# Reshaping a Nanobody Loop by Loop Against a DUF1842 Domain

The target is a DUF1842 domain-containing protein from Bacteroidota, and the binder is a nanobody, a single antibody domain of 120 residues. Both chains are numbered sequentially along the sequences shown.

Target sequence: MEIEIFTICDHAQDTGGKLFIIGTFDMINSPAFPMVYPAFTIAGRMRFSRKEIGEHSFRIRALDPQGKELIQPIEGQIGIGEPAPFADYASTNFVINLQQVKLEYPGTYTFELYIDEEWKTGLKLMAIKPQ

Starting binder sequence: QVQLVETGGGLVQAGGSLRLSCAASGNIFSIRTMGWFRQAPGKQRELVAAITSGGLRIYADSVKGRFTISRDNTKGSVYLQMNSLKPEDTAVYYCAADVRGRVRKNYQYWGRGTQVTVSS

The two are predicted to dock like this:
């Protein structure tokens, strides 16, 4: 299986199977910490081969600069059915909207995607206290 | 427009099971996500489980391993199988639907809710 898209953004939606992503970012600035970030979205697209039809586990972790869980891990399952005729793969999108996320410290925050308990990809978000 | 009607709530003893059903009508082919939320008295409404049209299912940590969300693609129905019920699961349970594929918050359409009461 492959991760085709995994990003943090201001807004995303899955409309008719098309993934709309607006305002991707990798850095935020705040004059003070702790801060509460009002809203952002984790969006992605996963691609599964015909050999991978069936049930898969799904997990997203978000970690603060000290390696502590920023939020409760987002956990679930993915049921992958038969691909379209003549297709070698099936794909699925996700749009995970987060609100009122408390950032305790400046530094590097990490978002990690696991499929079947295997790390597949990650993102870094820099939270900066400018001088 | 989408209309949602929940059924299957009631009173059950701790350790028991209930199955909630949600029937969708109207423009059901536009729905990308369906979810179950609950609200206990004096508390905020919280996500219990969500299922996307692409087969992704997510659960609140408090119900993982006890609750199972499923859907019937042919009927536009979503279900919540609730096993090993606890008094803390007592709440009004709401079915919700979203045409944008969002899974945690800000669903567009909501049912009226069904009461679940778990006695000790």
């Amino acid at each position: 299986m492959e991760i085709e898209i995994f990003t943090i953004c201001d807004h995303a939606q899955d409309t008719g199977g098309k993934l709309f992503i607006i305002g991707t970012f990798d850095m935020i600035n705040s004059p003070a910490f702790p801060m509460v970030y009002p809203a952002f979205t984790i969006a992605g697209r996963m691609r599964f081969s015909r050999k991978e039809i069936g049930e898969h586990s799904f997990r997203i972790r978000a970690l603060d600069p000290q390696g502590k869980e920023l939020i409760q891990p987002i956990e679930g399952q993915i049921g992958i059915g038969e691909p379209a005729p003549f297709a070698d793969y099936a794909s699925t999108n996700f749009v995970i909207n987060l609100q009122q996320v408390k950032l305790e410290y400046p530094g590097t925050y990490t978002f990690e995607l696991y499929i079947d308990e295997e790390w597949k990809t990650g993102l870094k978000l820099m939270a900066i206290k400018p001088q | 427009q989408v209309q949602l009607v929940e059924t299957g709530g009631g009173l059950v003893q701790a350790g028991g099971s209930l199955r909630l059903s949600c029937a969708a009508s109207g423009n059901i082919f536009s729905i990308r996500t369906m979810g179950w939320f609950r609200q206990a008295p004096g508390k905020q409404r919280e996500l219990v489980a969500a299922i996307t049209s692409g087969g992704l299912r997510i659960y609140a940590d408090s119900v993982k391993g006890r609750f199972t969300i499923s859907r019937d693609n042919t009927k536009g129905s979503v279900y919540l199988q609730m096993n090993s019920l606890k008094p803390e699961d007592t709440a009004v349970y709401y079915c919700a639907a979203d045409v944008r594929g969002r899974v945690r918050k800000n669903y567009q359409y909501w049912g009226r809710g069904t009461q679940v009461t778990v006695s000790s």

The site is a stretch of β-strands with mixed chemistry. Acidic side chains (the target's D14, E55 and E75) sit near greasy ones (F58, I74, I78, V95, I96) and polar ones (Q77, N97, Q99), and the strands also offer backbone groups that can hydrogen-bond. A binder therefore has to pair charge, bury nonpolar surface and let its own backbone come close, all at once.

The starting nanobody was modelled doing some of each. In CDR1, R32 paired with D14. In CDR2, R57 paired with E55, L56 lay against F58 and I78, and G55 bonded backbone to backbone with G79. CDR3 ran along the strand that holds V95, I96 and N97.

Nothing here was measured at the bench: the structures are computed, and each effect was called from a structure prediction model's own rating of the interface. Each candidate below was compared with the running best, which changed only when a candidate was predicted to beat it.

## R32F

The first candidate replaced R32, in CDR1. This arginine lay against the target's D14 and formed a salt bridge with it. Phenylalanine is aromatic and uncharged.

Introduced into the binder, R32F gave a predicted affinity that was compromised, a plain loss, and the starting design remained the running best. F32 had no steady contact with the target. A likely reason is that phenylalanine's side chain has nothing polar to offer an aspartate.

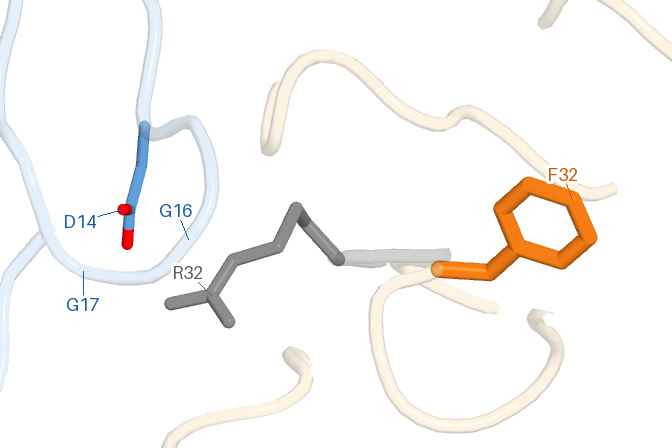
Close-up of R32F near the target's D14, G16 and G17, with the old side chain in gray, the new one in orange and the target's residues in blue. These views use one predicted model apiece and draw its polar contacts as dashes; the text follows the consensus of the predictions, so the two can differ.

## R102Y

R102 sits in CDR3, where its side chain rested on the target's N97. The replacement exchanged a long, flexible, charged chain for a bulky aromatic ring.

In the R102Y variant, the predicted interaction with the target was severely weakened, so the running best was unchanged. The model settled on no placement reliable enough to read contacts from. Perhaps the stiff ring could not fit where the flexible arginine had, but that is only an inference.

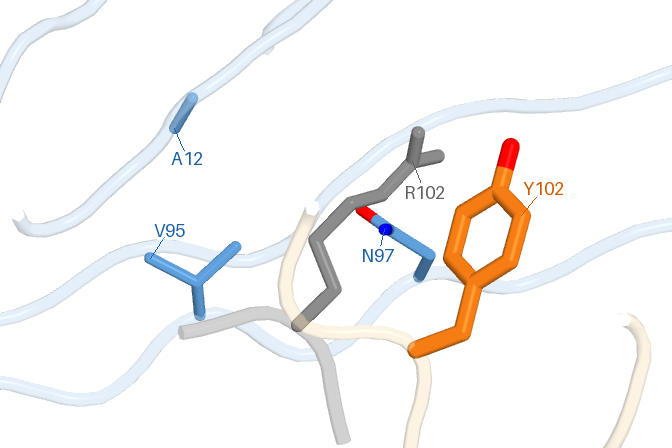
Close-up of R102Y with the target's A12, V95 and N97.

## G55E and G101L

This candidate carried two replacements. G55, in CDR2, made a backbone-to-backbone hydrogen bond with the target's G79. G101, in CDR3, only grazed D14 and V95. Both glycines gained a sizeable side chain, one acidic and one greasy.

Predicted binding to the target under G55E with G101L was badly impaired, and the pair was not carried forward. No dependable pose emerged. Added bulk where the chains run close is a plausible cause, but the pair cannot show which replacement did the harm.

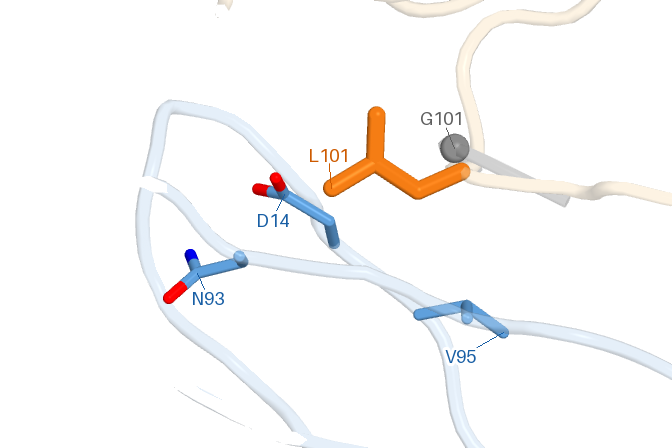
Close-up of G101L, laid onto the earlier design's pose, with the target's D14, N93 and V95.

## G101A and N106T

Two CDR3 positions changed here. G101 again started with only slight contact to D14 and V95, and N106 had similarly light contact with the target's N97 and Q99. Alanine adds a single methyl group to glycine, while threonine is a small polar residue.

What G101A with N106T did, basically, was sharply reduce the predicted binding. The running best stayed as it was, and the variant's contacts could not be read with confidence. Even a methyl group may be too much at 101, though the accompanying N106T leaves that unproven.

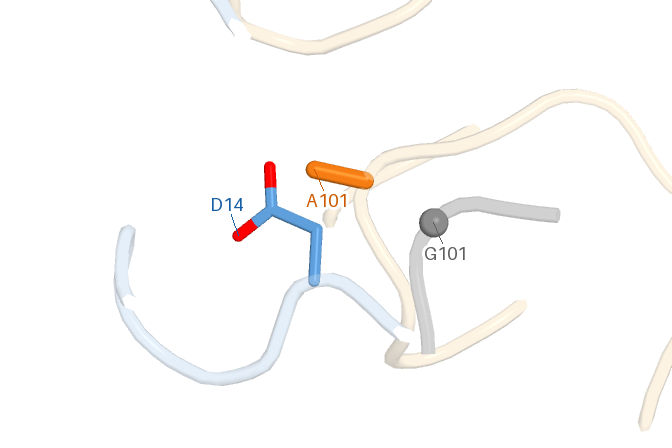
Close-up of G101A, laid onto the earlier design's pose, with the target's D14.

## R104Y and K105I

These neighbors lie further along CDR3. R104 lay against the target's I96, N97 and L98, K105 lay against Q99, and the backbone of each hydrogen-bonded to N97. Both replacements removed a positive charge.

Introduced into the binder together, R104Y and K105I gave a predicted affinity that was conserved, about level with the running best, which was kept. Y104 now covered I74 and I96, and I105 leaned on N97. Both backbone bonds to N97 were gone, R102 picked up V95, and V103 let go of I96. New nonpolar contact may have offset the lost bonds, but the two effects cannot be separated.

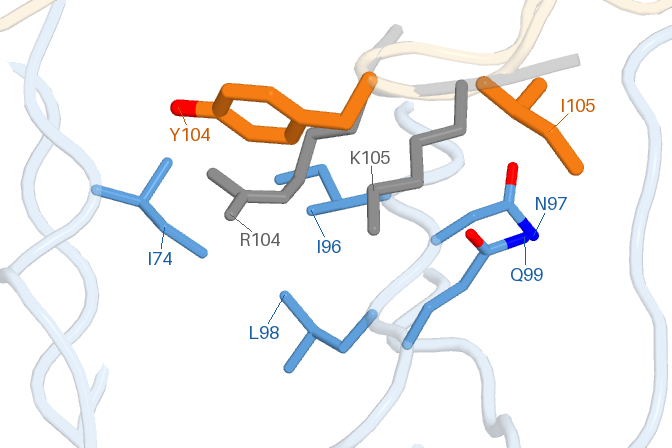
Close-up of R104Y and K105I with the target's I74, I96, N97, L98 and Q99.

## V103L

V103 sits in the middle of CDR3. Its backbone bonded to that of the target's V95, and its side chain rested on I96. Leucine is also nonpolar, but slightly larger.

In the V103L variant, the predicted interaction with the target was strengthened, a plain gain, and L103 entered the running best. L103 kept both of the valine's contacts. Elsewhere, L56 gained F94, while G54 lost a backbone bond to T92 and R104 lost its contact with N97. The likeliest reason is that a larger greasy side chain buries more surface against I96.

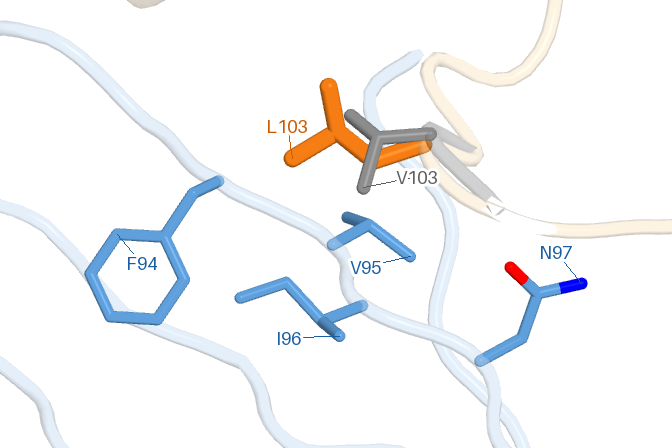
Close-up of V103L with the target's F94, V95, I96 and N97.

## R57H and K105R

R57, in CDR2, formed a salt bridge with the target's E55, bonded backbone to backbone with Q77 and lay against that residue's side chain. K105 had its backbone bond to N97 and its contact with Q99. Histidine is shorter than arginine and mostly uncharged at neutral pH, whereas arginine at 105 preserves the positive charge.

Predicted binding to the target under R57H with K105R was heavily impaired, and neither replacement was adopted. The model gave no trustworthy pose. A weakened pairing with E55 would fit the result, but K105R could also have contributed.

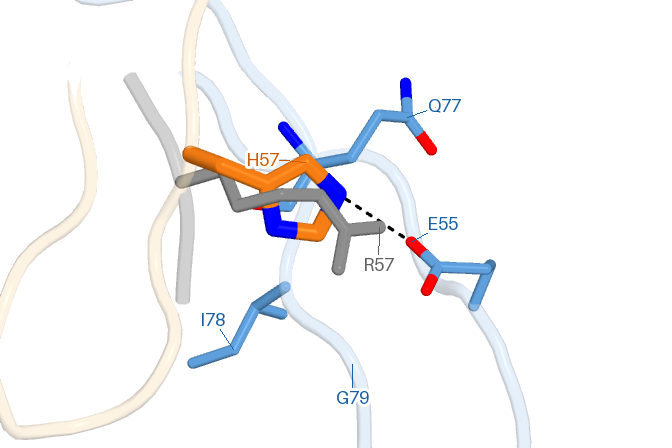
Close-up of R57H, from the candidate that also carried K105R, with the target's E55, Q77, I78 and G79.

## R57H alone

Here the same histidine was placed at 57 with K105 left intact. The starting contacts were therefore the same: the salt bridge to E55 and the backbone bond and packing at Q77.

What R57H did, basically, was greatly reduce the predicted binding by itself, so R57 stayed. Again no pose was reliable. This isolates the histidine as sufficient for a large loss, which suggests that a long, fully charged side chain matters opposite E55. Whether K105R added any harm remains open.

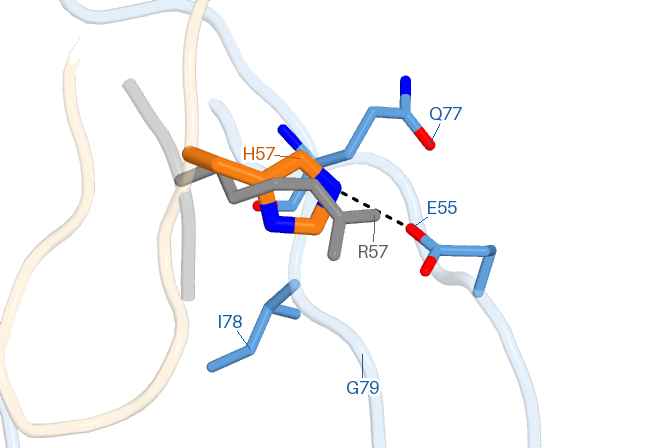
Close-up of R57H as a single replacement, with the target's E55, Q77, I78 and G79.

## K105P

K105 still bonded through its backbone to the target's N97 and lay against Q99. Proline is nonpolar, and its ring stiffens the backbone.

Introduced into the binder, K105P gave a predicted affinity that was severely compromised, and the running best kept its lysine. P105 only brushed N97, and R104 lost its own backbone bond there. New contacts from D61 to Q72 and from R104 to I74 did not make up for this. Proline's rigidity may have disturbed the loop; the lost bonds alone are a poor explanation, since R104Y with K105I lost them too and held level.

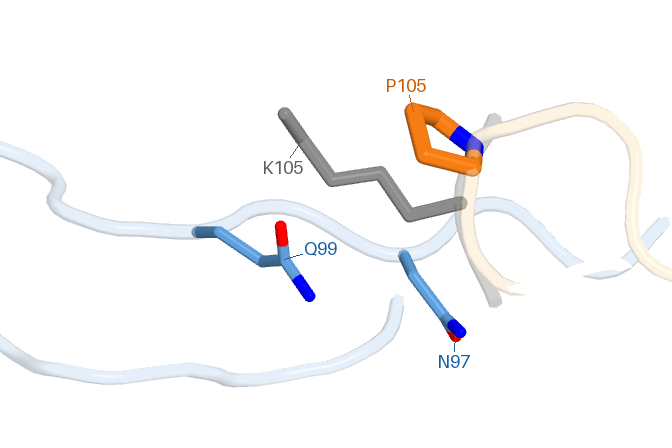
Close-up of K105P with the target's N97 and Q99.

## G101L alone

Leucine returned to position 101, this time with G55 untouched. The glycine it replaced still made only slight contact with the target's D14 and V95.

In the G101L variant, the predicted interaction with the target was drastically weakened, and G101 was retained. No firm pose was found. Leucine was thus enough to cause a large loss without any change at 55, most simply because its bulk has no room there.

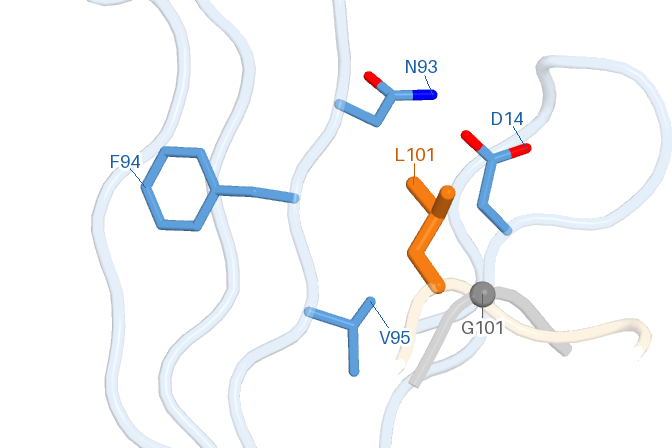
Close-up of G101L as a single replacement, with the target's D14, N93, F94 and V95.

## V99L and Q108D

These two positions lie near opposite ends of CDR3. V99 barely met the target's D14 and T15, and Q108 had no steady contact at all. Leucine is a modest enlargement, while aspartate brings a negative charge.

Predicted binding to the target under V99L with Q108D was improved, a plain gain, and both replacements joined the running best. L99 touched the target as lightly as valine had, D108 still made no contact, and R104 regained N97. These contacts do not really explain the gain, nor can it be assigned to either replacement.

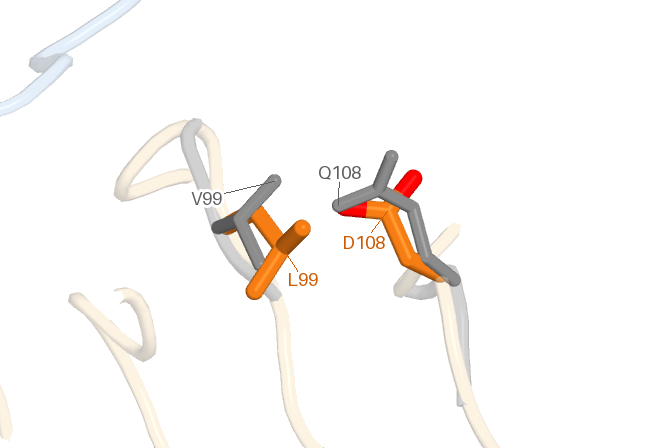
Close-up of V99L and Q108D, with no target residue close enough to be drawn.

## G54S

G54, in CDR2, had only light contact with the target's G79 and T92 in the running best. Serine adds a small polar side chain.

What G54S did, basically, was leave the predicted binding about as it was, so the glycine was kept. S54 formed a hydrogen bond to T92. That new bond brought no clear net benefit, and the contacts do not show what offset it.

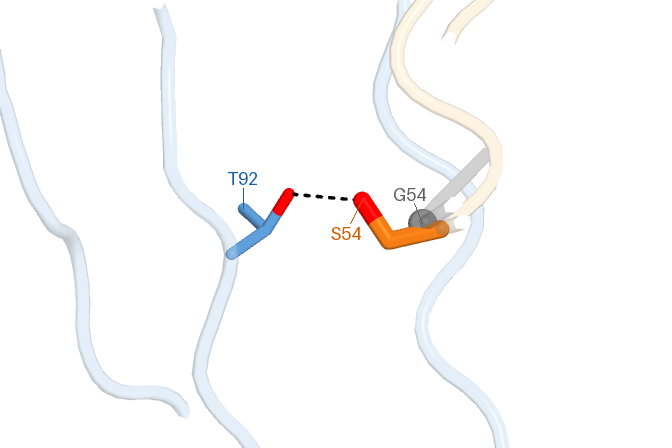
Close-up of G54S with the target's T92.

## G55A

The next glycine, G55, still held its backbone-to-backbone bond with the target's G79. Alanine was the smallest side chain that could be added.

Introduced into the binder, G55A gave a predicted affinity that was badly compromised, and G55 stayed in the running best. The contacts of A55 could not be read reliably. The likely inference is crowding: where two backbones meet this closely, even a methyl group may push them apart.

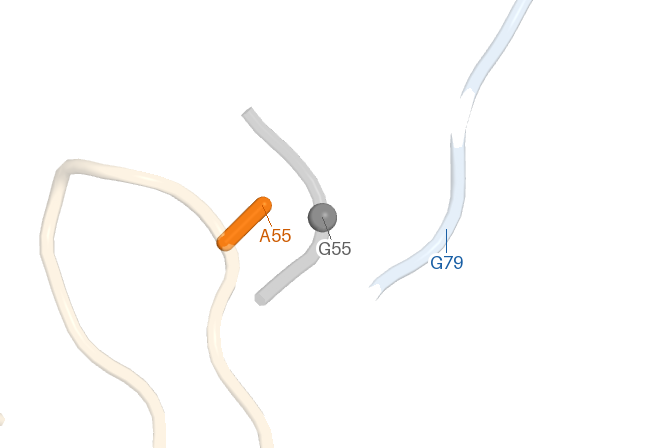
Close-up of G55A with the target's G79.

## L56S

L56 was the main greasy contact of CDR2, resting on the target's F58, I78 and F94. Serine is smaller and polar.

In the L56S variant, the predicted interaction with the target was profoundly weakened, and the leucine was kept. No pose could be trusted. Serine cannot replace the nonpolar surface that leucine buries, which probably accounts for much of the loss.

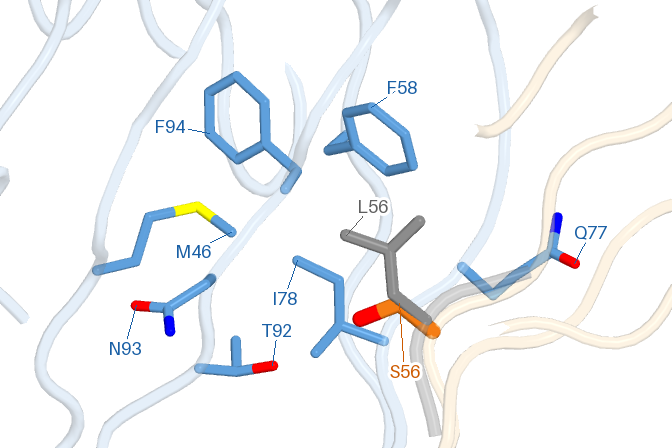
Close-up of L56S, laid onto the earlier design's pose, with the target's M46, F58, Q77, I78, T92, N93 and F94.

## L56I and R100L

This candidate paired a conservative change with a larger one. L56 had the same three greasy contacts as before. R100, in CDR3, lay against the target's Q13 and shared a backbone-to-backbone bond with D14.

Predicted binding to the target under L56I with R100L was gravely impaired, and neither replacement was carried forward. I56 kept all of the leucine's contacts, but the whole pose shifted. L100 moved to N97, R32 lost D14 for Q13, and G55 lost its bond with G79. G54 and G101 gained backbone bonds, to T92 and N97. Losing the positive charge at 100 near D14 may have contributed, though the pair does not settle the cause.

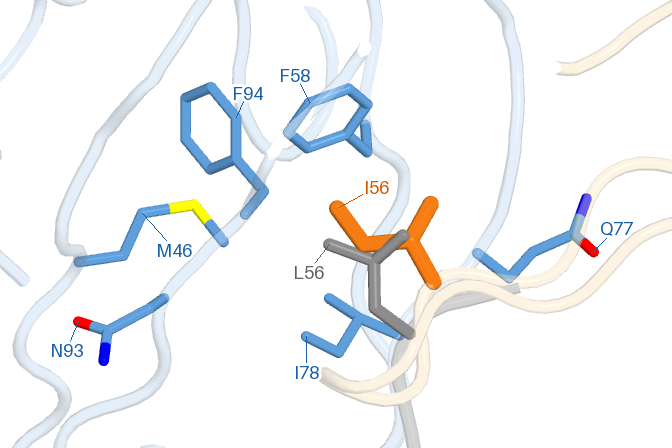
Close-up of L56I, from the candidate that also carried R100L, with the target's M46, F58, Q77, I78, N93 and F94.

## R32Q

At position 32, the arginine still lay against the target's D14 with its salt bridge in place. Glutamine gives up the charge but remains polar.

What R32Q did, basically, was boost the predicted binding, a plain gain, and Q32 joined the running best. Its side chain hydrogen-bonded to the backbone of D14 and also lay against Q13. The pose shifted: S53 gained a bond to D14, G54 a backbone bond to T92, and L56 contact with G76. In exchange, G55 lost its bond with G79, L56 lost I78, and I58 lost F58. Glutamine can hydrogen-bond without a charge, which phenylalanine cannot, and that may be why the two behaved so differently here.

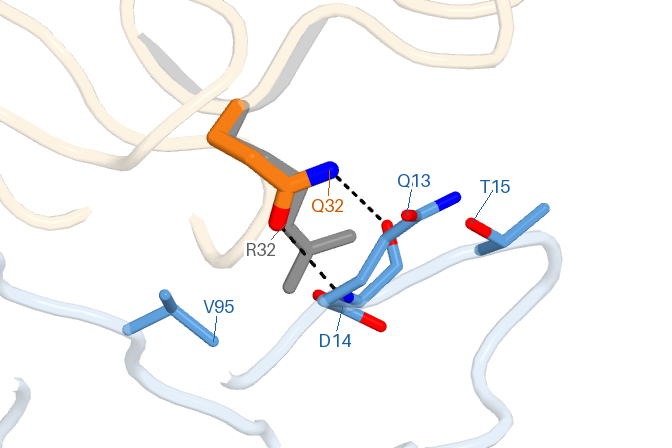
Close-up of R32Q, with the old binder laid onto the new pose, and the target's Q13, D14, T15 and V95.

## G54S in the new pose

Serine at 54 was tried again, now in a different setting. In the shifted pose, the backbone of G54 hydrogen-bonded to the target's T92.

Introduced into the binder, G54S gave a predicted affinity that was compromised, a plain loss, and the glycine was kept. The serine side chain bonded to the backbone of N93 instead, and L56 regained I78. On paper this looks like a fair trade, so the contacts do not explain the loss well. The same replacement had been neutral before the pose shifted.

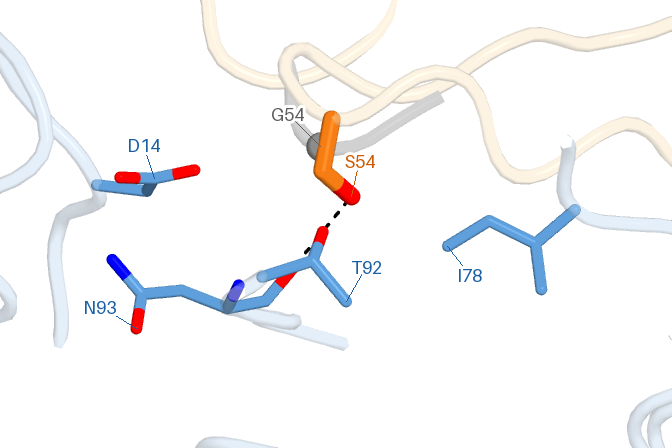
Close-up of G54S in the later pose, with the target's D14, I78, T92 and N93.

## The final design

The overall best was the running best after R32Q. It carries R32Q, V99L, V103L and Q108D, and was predicted to bind far better than the starting design.

Final binder sequence: QVQLVETGGGLVQAGGSLRLSCAASGNIFSIQTMGWFRQAPGKQRELVAAITSGGLRIYADSVKGRFTISRDNTKGSVYLQMNSLKPEDTAVYYCAADLRGRLRKNYDYWGRGTQVTVSS

In its confidently modelled interface, Q32 and S53 hold D14, R57 pairs with E55, and L56 covers F58 and G76. L103 rests on I74 and I96, while R100 and R102 lie against N97. The side chain of R104 hydrogen-bonds to the backbone of P73.

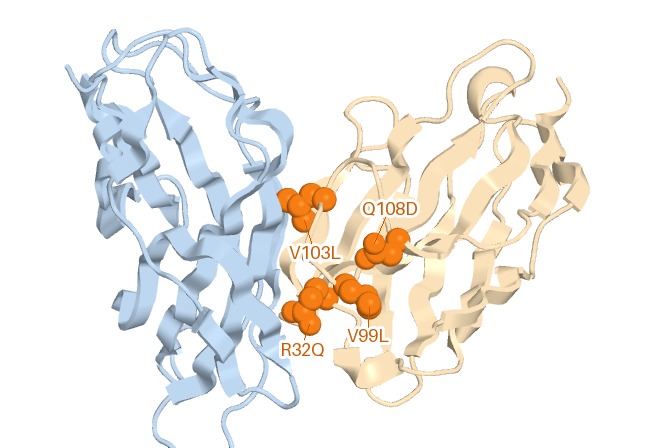
The whole final complex, with the target in pale blue, the binder in pale orange and the side chains that differ from the start as orange spheres.

## What this target wants from a binder

The predictions favor a polar, uncharged side chain at position 32, facing the target's D14. Glutamine surpassed arginine there, and phenylalanine fell behind it. At 57 they favor keeping arginine opposite E55, since histidine alone was very costly.

They also favor greasy side chains at two places. Leucine suits 56, where serine failed badly; isoleucine was tried only alongside R100L, so it remains unjudged. Leucine also suits 103, where it improved on valine against I96.

The glycines at 55 and 101 are best left bare. Alanine at 55 and leucine at 101 each caused a large predicted loss alone, and the paired candidates agree. Position 54 is more forgiving, but serine never helped and its effect depended on the pose.

In the rest of CDR3, the predictions favor arginine over tyrosine at 102 and advise against proline at 105. Positions 104 and 105 did tolerate tyrosine and isoleucine as a pair. The gain from V99L with Q108D is worth keeping, but its source is unknown. All of this is computed guidance, and only an experiment can show whether the design binds.